The binder in this story covers a largely hydrophobic surface on the helices of GrpE from Syntrophaceae. The patch runs from His82, Leu85 and Phe89 past the small side chains of Ala99, Ala102 and Ala103, then continues through Met109, Phe112, Val119 and Phe123 to Tyr130.

Target sequence: MTEKEKKDQEDLAPESIEEGLYDELTGQDNAGQDAEFLKTQLELKEKEVAEHYNNYLRALADLENYKKRAARERADLVKYGHENLLRDFLPILDSLDRAMEAACGSDNMEAFQEGLALVRNQFLGCLEKYGVEPVAACGLDFDPNVHEAMLEVESDSHEDRQVVDEYQKGYLYQGRLLRPAKVSVCRRRK

Starting binder: SLREALDYFEDALSSARRVRREVRRSARRVGPNDESRRELQRLARPLYALISLLSVKIAVLRSS

Here is the predicted structure of the unmutated complex.
Amino acid sequence: MTEKEKKDQEDLAPESIEEGLYDELTGQDNAGQDAEFLKTQLELKEKEVAEHYNNYLRALADLENYKKRAARERADLVKYGHENLLRDFLPILDSLDRAMEAACGSDNMEAFQEGLALVRNQFLGCLEKYGVEPVAACGLDFDPNVHEAMLEVESDSHEDRQVVDEYQKGYLYQGRLLRPAKVSVCRRRK
Amino acid sequence: SLREALDYFEDALSSARRVRREVRRSARRVGPNDESRRELQRLARPLYALISLLSVKIAVLRSS
């Protein structure tokens, strides 16, 4: 350490002048430190580039996974996206069925019943093309997956837990239950 | 009875018109060239036929 180093560090000389004198006495050490600093900085930059590249690859993979998920969800929405609308068609069918049943005892309406039955069957036929299927009920064993028991009745012509009457038709949509059939179920004592 | 049957026909017509409104609303949201719009329109065709038949028949029955 020299007097020039002390003098330049304090107040009157720029730090570069003191660093210049200090560099002359330890110049090879400063040059070695600068070279090691640059080598360290190069290694840090190389690691930073690798990290950014790995983050980029991860982002690409995440994007591809998101695209695959979104495409599957879109396909499911197209296939099943009308389920609520199809549910809203079911009360229309119920009202038509009840109207035809009520008109059955009226001789004045035979031609209207025939015309209405044709339109009802065309309507149901179109719904069947979209995967709407009626639930089978009368004469079958009660199945809680597709039937809803409203009451129990006694019947000599049915077995225990067999469906006796159907009060409201049930429907499936592409294998999924839109609504159960509302039925009565045979109960046998003992 | 004829009166009871007519009430049920009017219920069916009212429900069908309500569903037609929902179909039209849904079709407007998806844009004119979207396949979902064409599917909605195909699903609604028997509904439109039903509305037309019931409207005419109910009017005839009530005016007689």

This 64-residue minibinder lays two helices across the patch. Residues numbered up to 64 below are the binder's, and higher numbers are GrpE's. All structures and changes in binding come from computation, with nothing measured at the bench. Each mutant is built from and compared with the reference, the best design so far.

What happens with aspartate in place of Ser15 and threonine in place of Ala49?

Prediction: Computed binding goes up, and this mutant becomes the reference. On the first helix, Ser15 only grazes Ile92, while Asp15 brushes Pro91, Ile92 and Ser95. On the second, Ala49 has no steady partner, but Thr49 rests against Val119. Threonine's extra bulk may fill a gap there, though either mutation could be responsible.

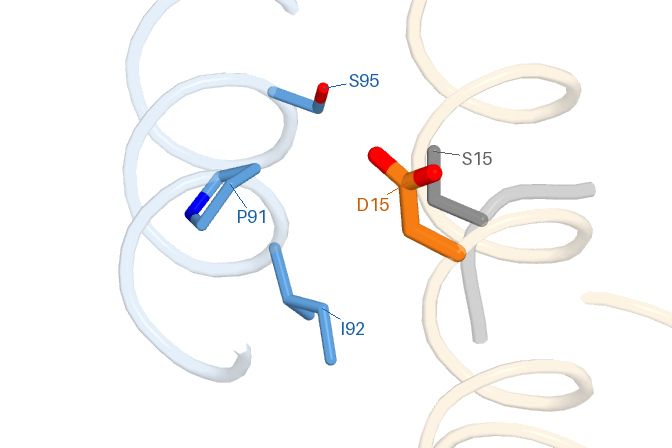
Aspartate in place of Ser15 beside GrpE's Pro91, Ile92 and Ser95, with the old side chain gray, the new one orange and the target's residues blue. The close-ups each come from a single predicted structure, whose polar contacts are dashed; only those that persist from model to model count as bonds in the text.

How about arginine in place of Tyr8 and methionine in place of Ala16?

Prediction: The pair is predicted to be severely damaging. Tyr8 lies across Arg98, Ala99 and Ala102, and Ala16 just reaches Ile92. The mutant has no reliable modelled position on GrpE, so explanations are guesses: arginine may repel Arg98, and methionine may lack room.

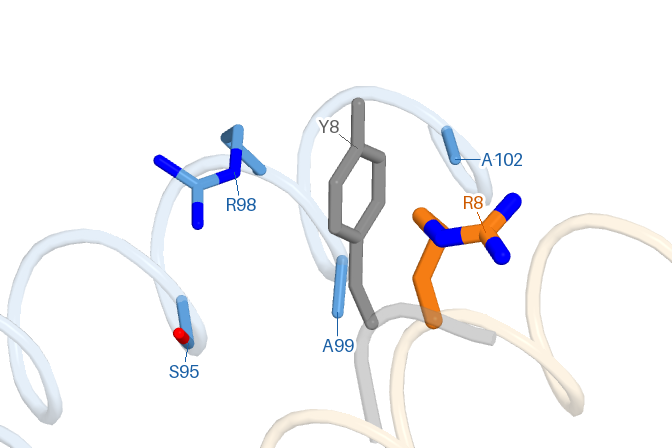
Arginine in place of Tyr8, near GrpE's Arg98, Ala99 and Ala102.

What follows from asparagine in place of Asp11 and tyrosine in place of Leu43?

Prediction: Computed binding drops steeply, and no convincing complex forms. Asp11 merely skims Ser95, whereas Leu43 nestles among Leu86, Phe89 and Tyr130. Crowding by the larger tyrosine ring seems the likelier problem.

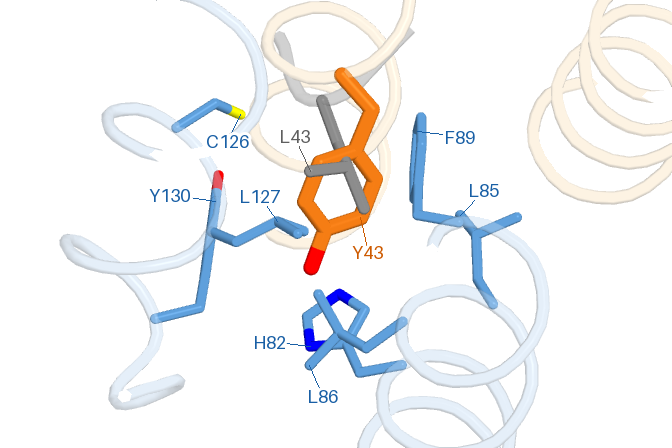
Tyrosine in place of Leu43, among GrpE's Leu86, Phe89 and Tyr130.

How does the binder fare with aspartate in place of Tyr8 and tyrosine in place of Phe9?

Prediction: It is predicted to bind far worse, and its placement becomes uncertain. Aspartate removes the ring covering Arg98, Ala99 and Ala102. Tyrosine adds a hydroxyl to the ring that meets Ala99, Met109, Phe112 and Leu116. This mutant alone cannot separate the two effects.

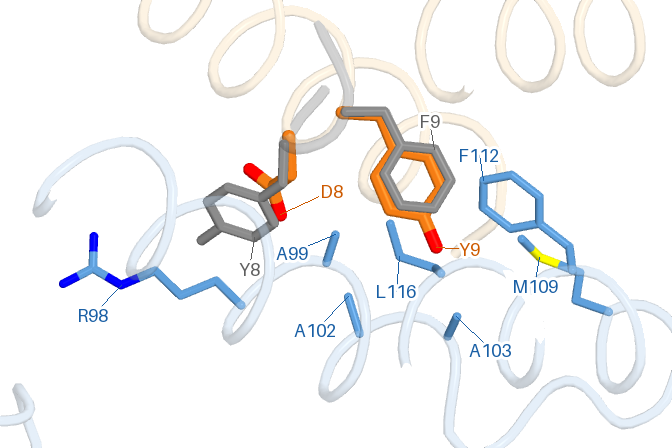
Aspartate in place of Tyr8 and tyrosine in place of Phe9, overlaid on the reference near GrpE's Arg98, Ala99 and Phe112.

What about glutamate in place of Tyr8 and tryptophan in place of Lys57?

Prediction: These mutations are predicted to diminish binding greatly, leaving no trustworthy arrangement. Glutamate could in principle pair with Arg98, but it lacks tyrosine's flat face for Ala99 and Ala102. Lys57 lies against Phe112, where a rigid tryptophan may fit less easily than a flexible chain.

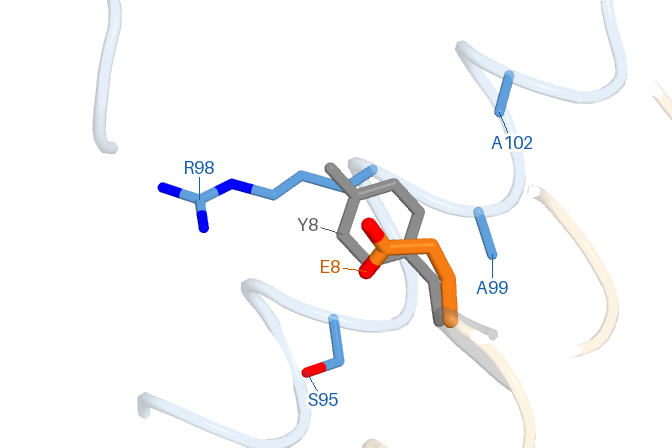
Glutamate in place of Tyr8, overlaid on the reference beside GrpE's Arg98, Ala99 and Ala102.

What is the effect of tyrosine in place of Val19 and phenylalanine in place of Leu47?

Prediction: Computed binding falls sharply, with no clear docking position. Val19 touches Asp88, Phe89 and Ile92, while Leu47, on the other helix, touches Phe89 and Phe123. Two new rings converging on Phe89 may overfill the space.

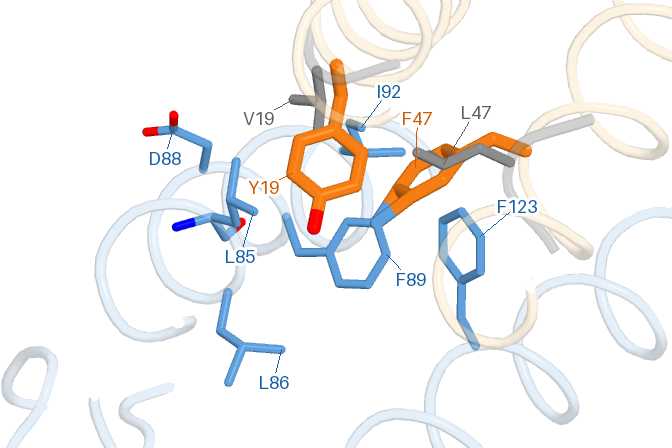
Tyrosine in place of Val19 and phenylalanine in place of Leu47, around GrpE's Phe89, Ile92 and Phe123.

And glycine in place of Pro46, with isoleucine in place of Lys57?

Prediction: This mutant is predicted to bind much worse and cannot be placed with confidence. Pro46 sits against Phe123 and Cys126, so glycine removes contact surface and may loosen the helix. The shorter, branched isoleucine might also miss lysine's contact with Phe112.

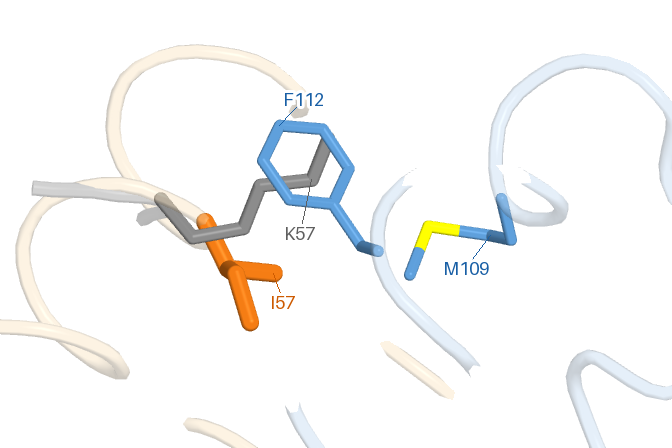
Isoleucine in place of Lys57, next to GrpE's Met109 and Phe112.

What comes of arginine in place of Phe9 and leucine in place of Ser36?

Prediction: The combination is predicted to be highly damaging, and no dependable complex emerges. Ser36 has only a glancing contact with His82. Phe9 is surrounded by Ala99, Met109, Phe112 and Leu116, and burying a charge among those nonpolar groups is probably costly.

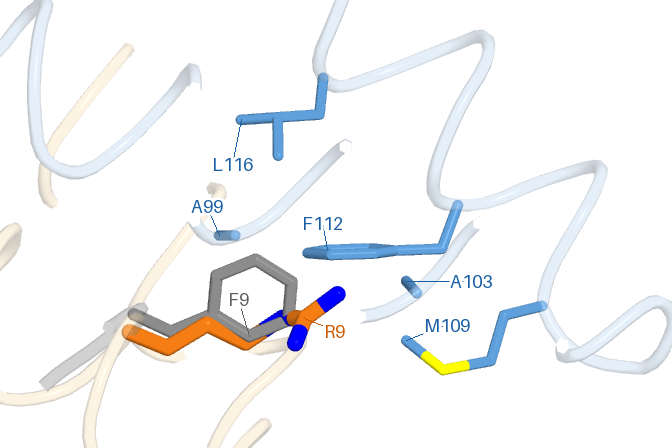
Arginine in place of Phe9, overlaid on the reference among GrpE's Met109, Phe112 and Leu116.

How do methionine in place of Leu43 and glutamate in place of Leu47 perform?

Prediction: Computed binding goes far down, leaving the binding mode unresolved. Both leucines contact Phe89 in the reference. Methionine keeps position 43 hydrophobic, so suspicion falls mainly on glutamate, which would have to shed water to sit between Phe89 and Phe123.

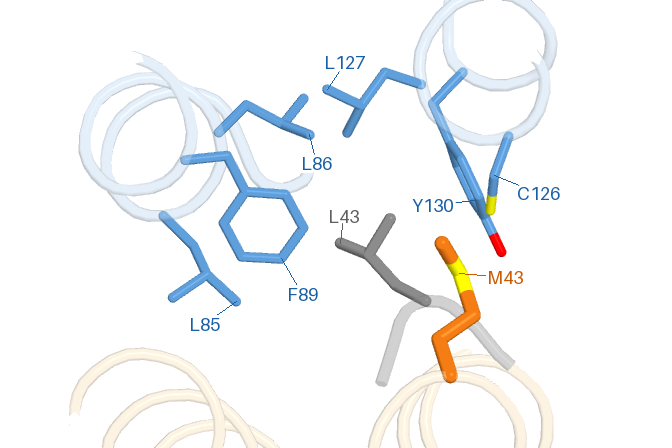
Methionine in place of Leu43, overlaid on the reference near GrpE's Leu86, Phe89 and Tyr130.

What changes with arginine in place of Glu22 and valine in place of Pro46?

Prediction: The mutant is predicted to bind far worse. Glu22 sits near the like-charged Asp88, whereas Arg22 forms a salt bridge with it and touches Leu85. Val46 keeps proline's contacts with Phe123 and Cys126, but Leu50 loses Leu96 and Val119. That lost packing may outweigh the new charge pair.

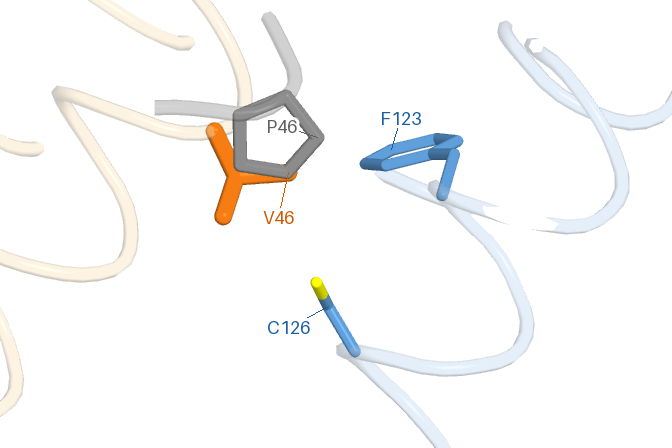
Valine in place of Pro46, beside GrpE's Phe123 and Cys126.

What about isoleucine in place of Glu39 and alanine in place of Lys57?

Prediction: Together they are predicted to diminish binding severely, with no credible bound structure. Glu39 leans on Tyr130 and makes a backbone hydrogen bond to it, an arrangement that branched isoleucine could disturb. Alanine is probably too short to replace Lys57 against Phe112.

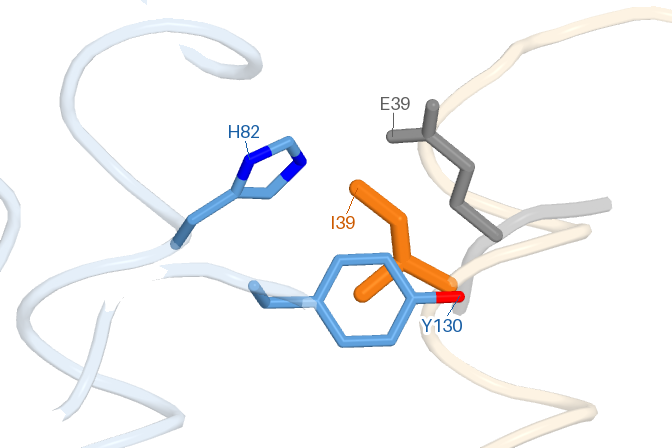
Isoleucine in place of Glu39, near GrpE's His82 and Tyr130.

What happens with tyrosine in place of Phe9 and alanine in place of Val60?

Prediction: The pair is predicted to boost binding greatly, and both mutations join the reference. Tyr9 keeps Ala99, Met109 and Phe112 but gives up Leu116, while position 60 has no steady target contact before or after. Elsewhere, Leu53 gains Phe112, Ala12 loses Leu96 and Leu43 loses Leu86. These shifts do not readily explain the gain, and neither mutation can claim it alone. Since tyrosine can be accommodated here, aspartate at position 8 looks the likelier culprit in the earlier Tyr9 mutant.

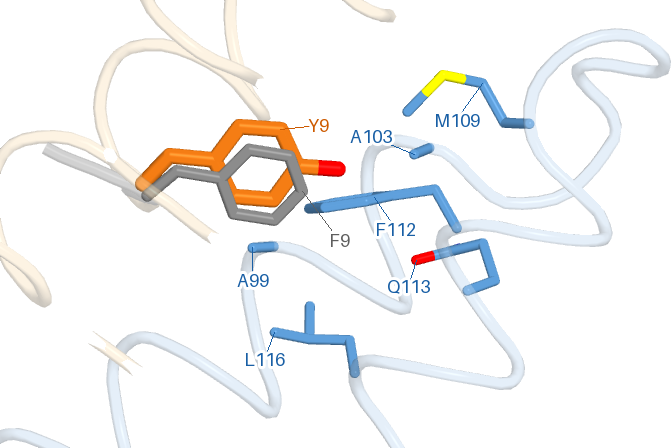
Tyrosine in place of Phe9, among GrpE's Ala99, Met109, Phe112 and Leu116.

How does the binder respond to glutamate in place of both Ser26 and Ser36?

Prediction: The mutations are predicted to be tolerated, with binding about unchanged, and the reference stays. Ser26 grazes Leu85, and Ser36 grazes Val78 and His82. Neither glutamate holds a steady contact, so both probably face water, although Glu22 now lies near the like-charged Asp88.

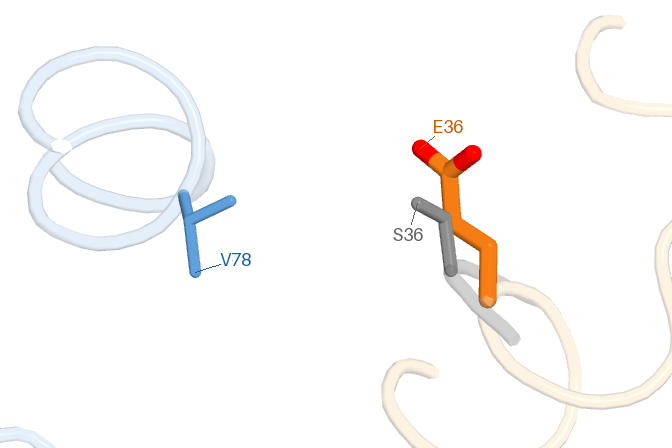
Glutamate in place of Ser36, shown with GrpE's Val78.

What do methionine in place of Glu39 and phenylalanine in place of Leu53 do?

Prediction: Computed binding goes down heavily. Met39 settles against His82 and Tyr130, which Glu39 only brushes, and Phe53 adds Gly115 and Val119 to leucine's Phe112 and Leu116. The first helix gains some contacts too, but Tyr9 loses Met109, Leu43 loses His82 and Leu50 loses Phe123. Local gains may come at the expense of the overall fit.

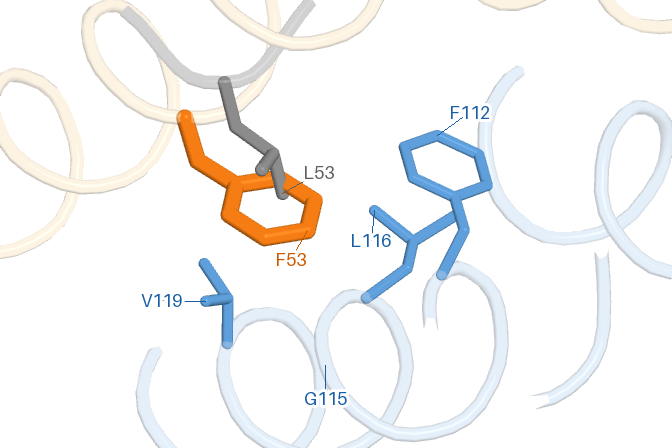
Phenylalanine in place of Leu53, facing GrpE's Phe112, Gly115, Leu116 and Val119.

And glutamate in place of Ser36, with alanine in place of Pro46?

Prediction: This pairing is predicted to be very damaging. Glu36 now hydrogen-bonds to His82 and touches Tyr130, while Ala46 keeps proline's Phe123 contact but drops Gln122. Despite gains elsewhere, Ala5 loses Ala103, Tyr9 loses Met109 and Leu43 loses His82. Glu36 is tolerated alongside Glu26, which points toward the missing proline.

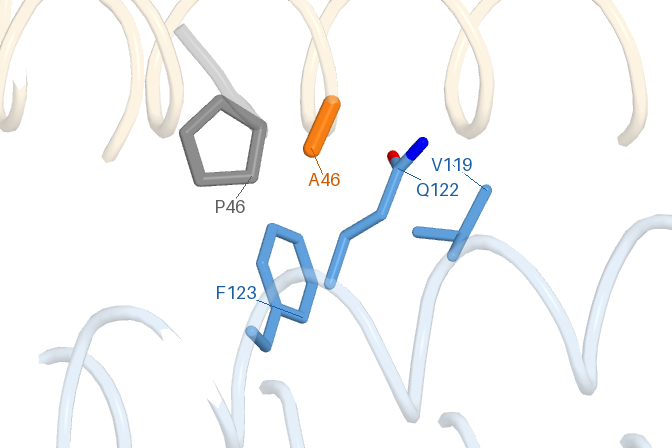
Alanine in place of Pro46, beside GrpE's Val119, Gln122 and Phe123.

What results from arginine in place of Glu22 and valine in place of Leu53?

Prediction: The mutant is predicted to bind worse. Where Glu22 only skims Leu85, Arg22 makes a salt bridge with Asp88, but Arg18 loses its own bridge to that residue. Val53 trades Phe112 and Leu116 for Val119. Contacts also shift along the first helix, with Tyr9 again leaving Met109. Swapping one salt bridge for another probably offers little to offset these losses.

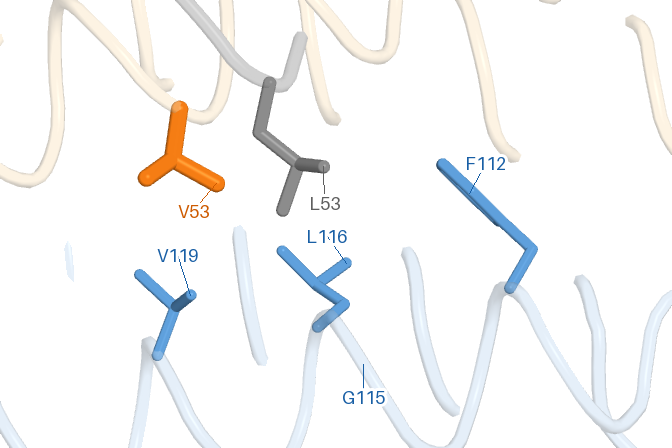
Valine in place of Leu53, near GrpE's Phe112, Leu116 and Val119.

How about isoleucine in place of Ala5 and tryptophan in place of Lys57?

Prediction: Computed binding plunges, and the binder finds no definite position. Ala5 fits against Ala102 and Ala103, probably too closely to admit isoleucine. Tryptophan may also be an awkward substitute for lysine against Met109 and Phe112.

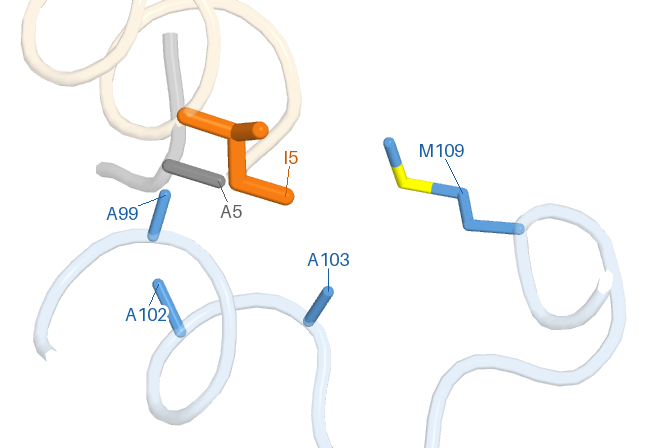
Isoleucine in place of Ala5, opposite GrpE's Ala102, Ala103 and Met109.

What is the effect of histidine in place of Ala16 and tyrosine in place of Leu47?

Prediction: They are predicted to diminish binding drastically, with no reliable complex to inspect. Histidine adds a polar ring where Ala16 just reaches Ile92. Tyrosine brings bulk and a hydroxyl to leucine's spot against Phe89 and Phe123. Either could push the surfaces apart.

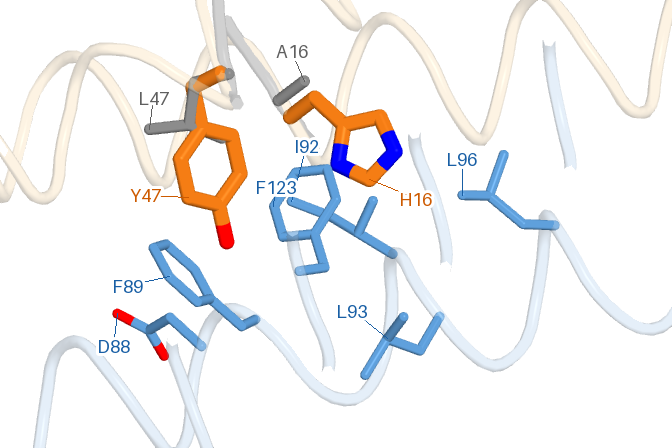
Histidine in place of Ala16 and tyrosine in place of Leu47, overlaid on the reference near GrpE's Phe89, Ile92 and Phe123.

The best design overall carries aspartate in place of Ser15, threonine in place of Ala49, tyrosine in place of Phe9 and alanine in place of Val60. It is predicted to bind far better than the starting binder, with a confidently modelled interface.

Final sequence: SLREALDYYEDALSDARRVRREVRRSARRVGPNDESRRELQRLARPLYTLISLLSVKIAALRSS

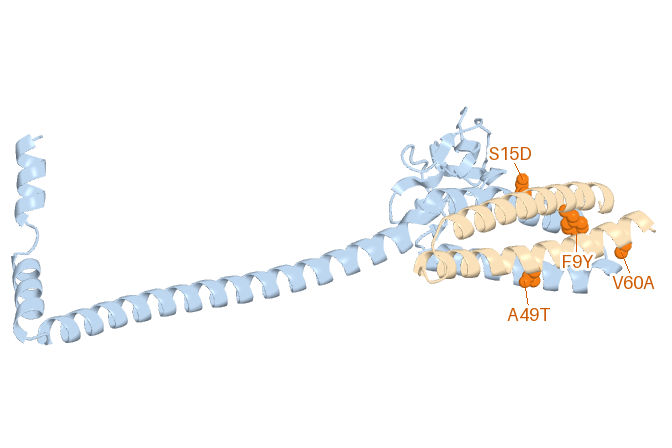
The final complex, with GrpE pale blue, the binder pale orange and the side chains that differ from the start as orange spheres.

The predictions favor a closely fitted, mostly hydrophobic face against GrpE, though paired mutations make each position's preference an inference. On the binder's first helix, that means a small Ala5 against Ala102 and Ala103, an aromatic Tyr8 over Arg98 and Ala99, another aromatic at position 9 against Met109 and Phe112, and a compact Val19 beside Phe89. Arg18 supplies a salt bridge to Asp88.

On the second helix, they favor leucines at 43, 47, 50 and 53 to cover the target's Phe89, Phe123, Val119 and Phe112, with Pro46 against Phe123 and the long, flexible Lys57 along Met109 and Phe112. The changes to avoid are charges at 8, 9 or 47, rings in place of the interface leucines, extra bulk at 5, 16 or 19, and replacement of Pro46 or Lys57. Peripheral positions 26 and 36 appear more forgiving. Above all, the predictions favor preserving the fit of both helices over adding a local contact or salt bridge.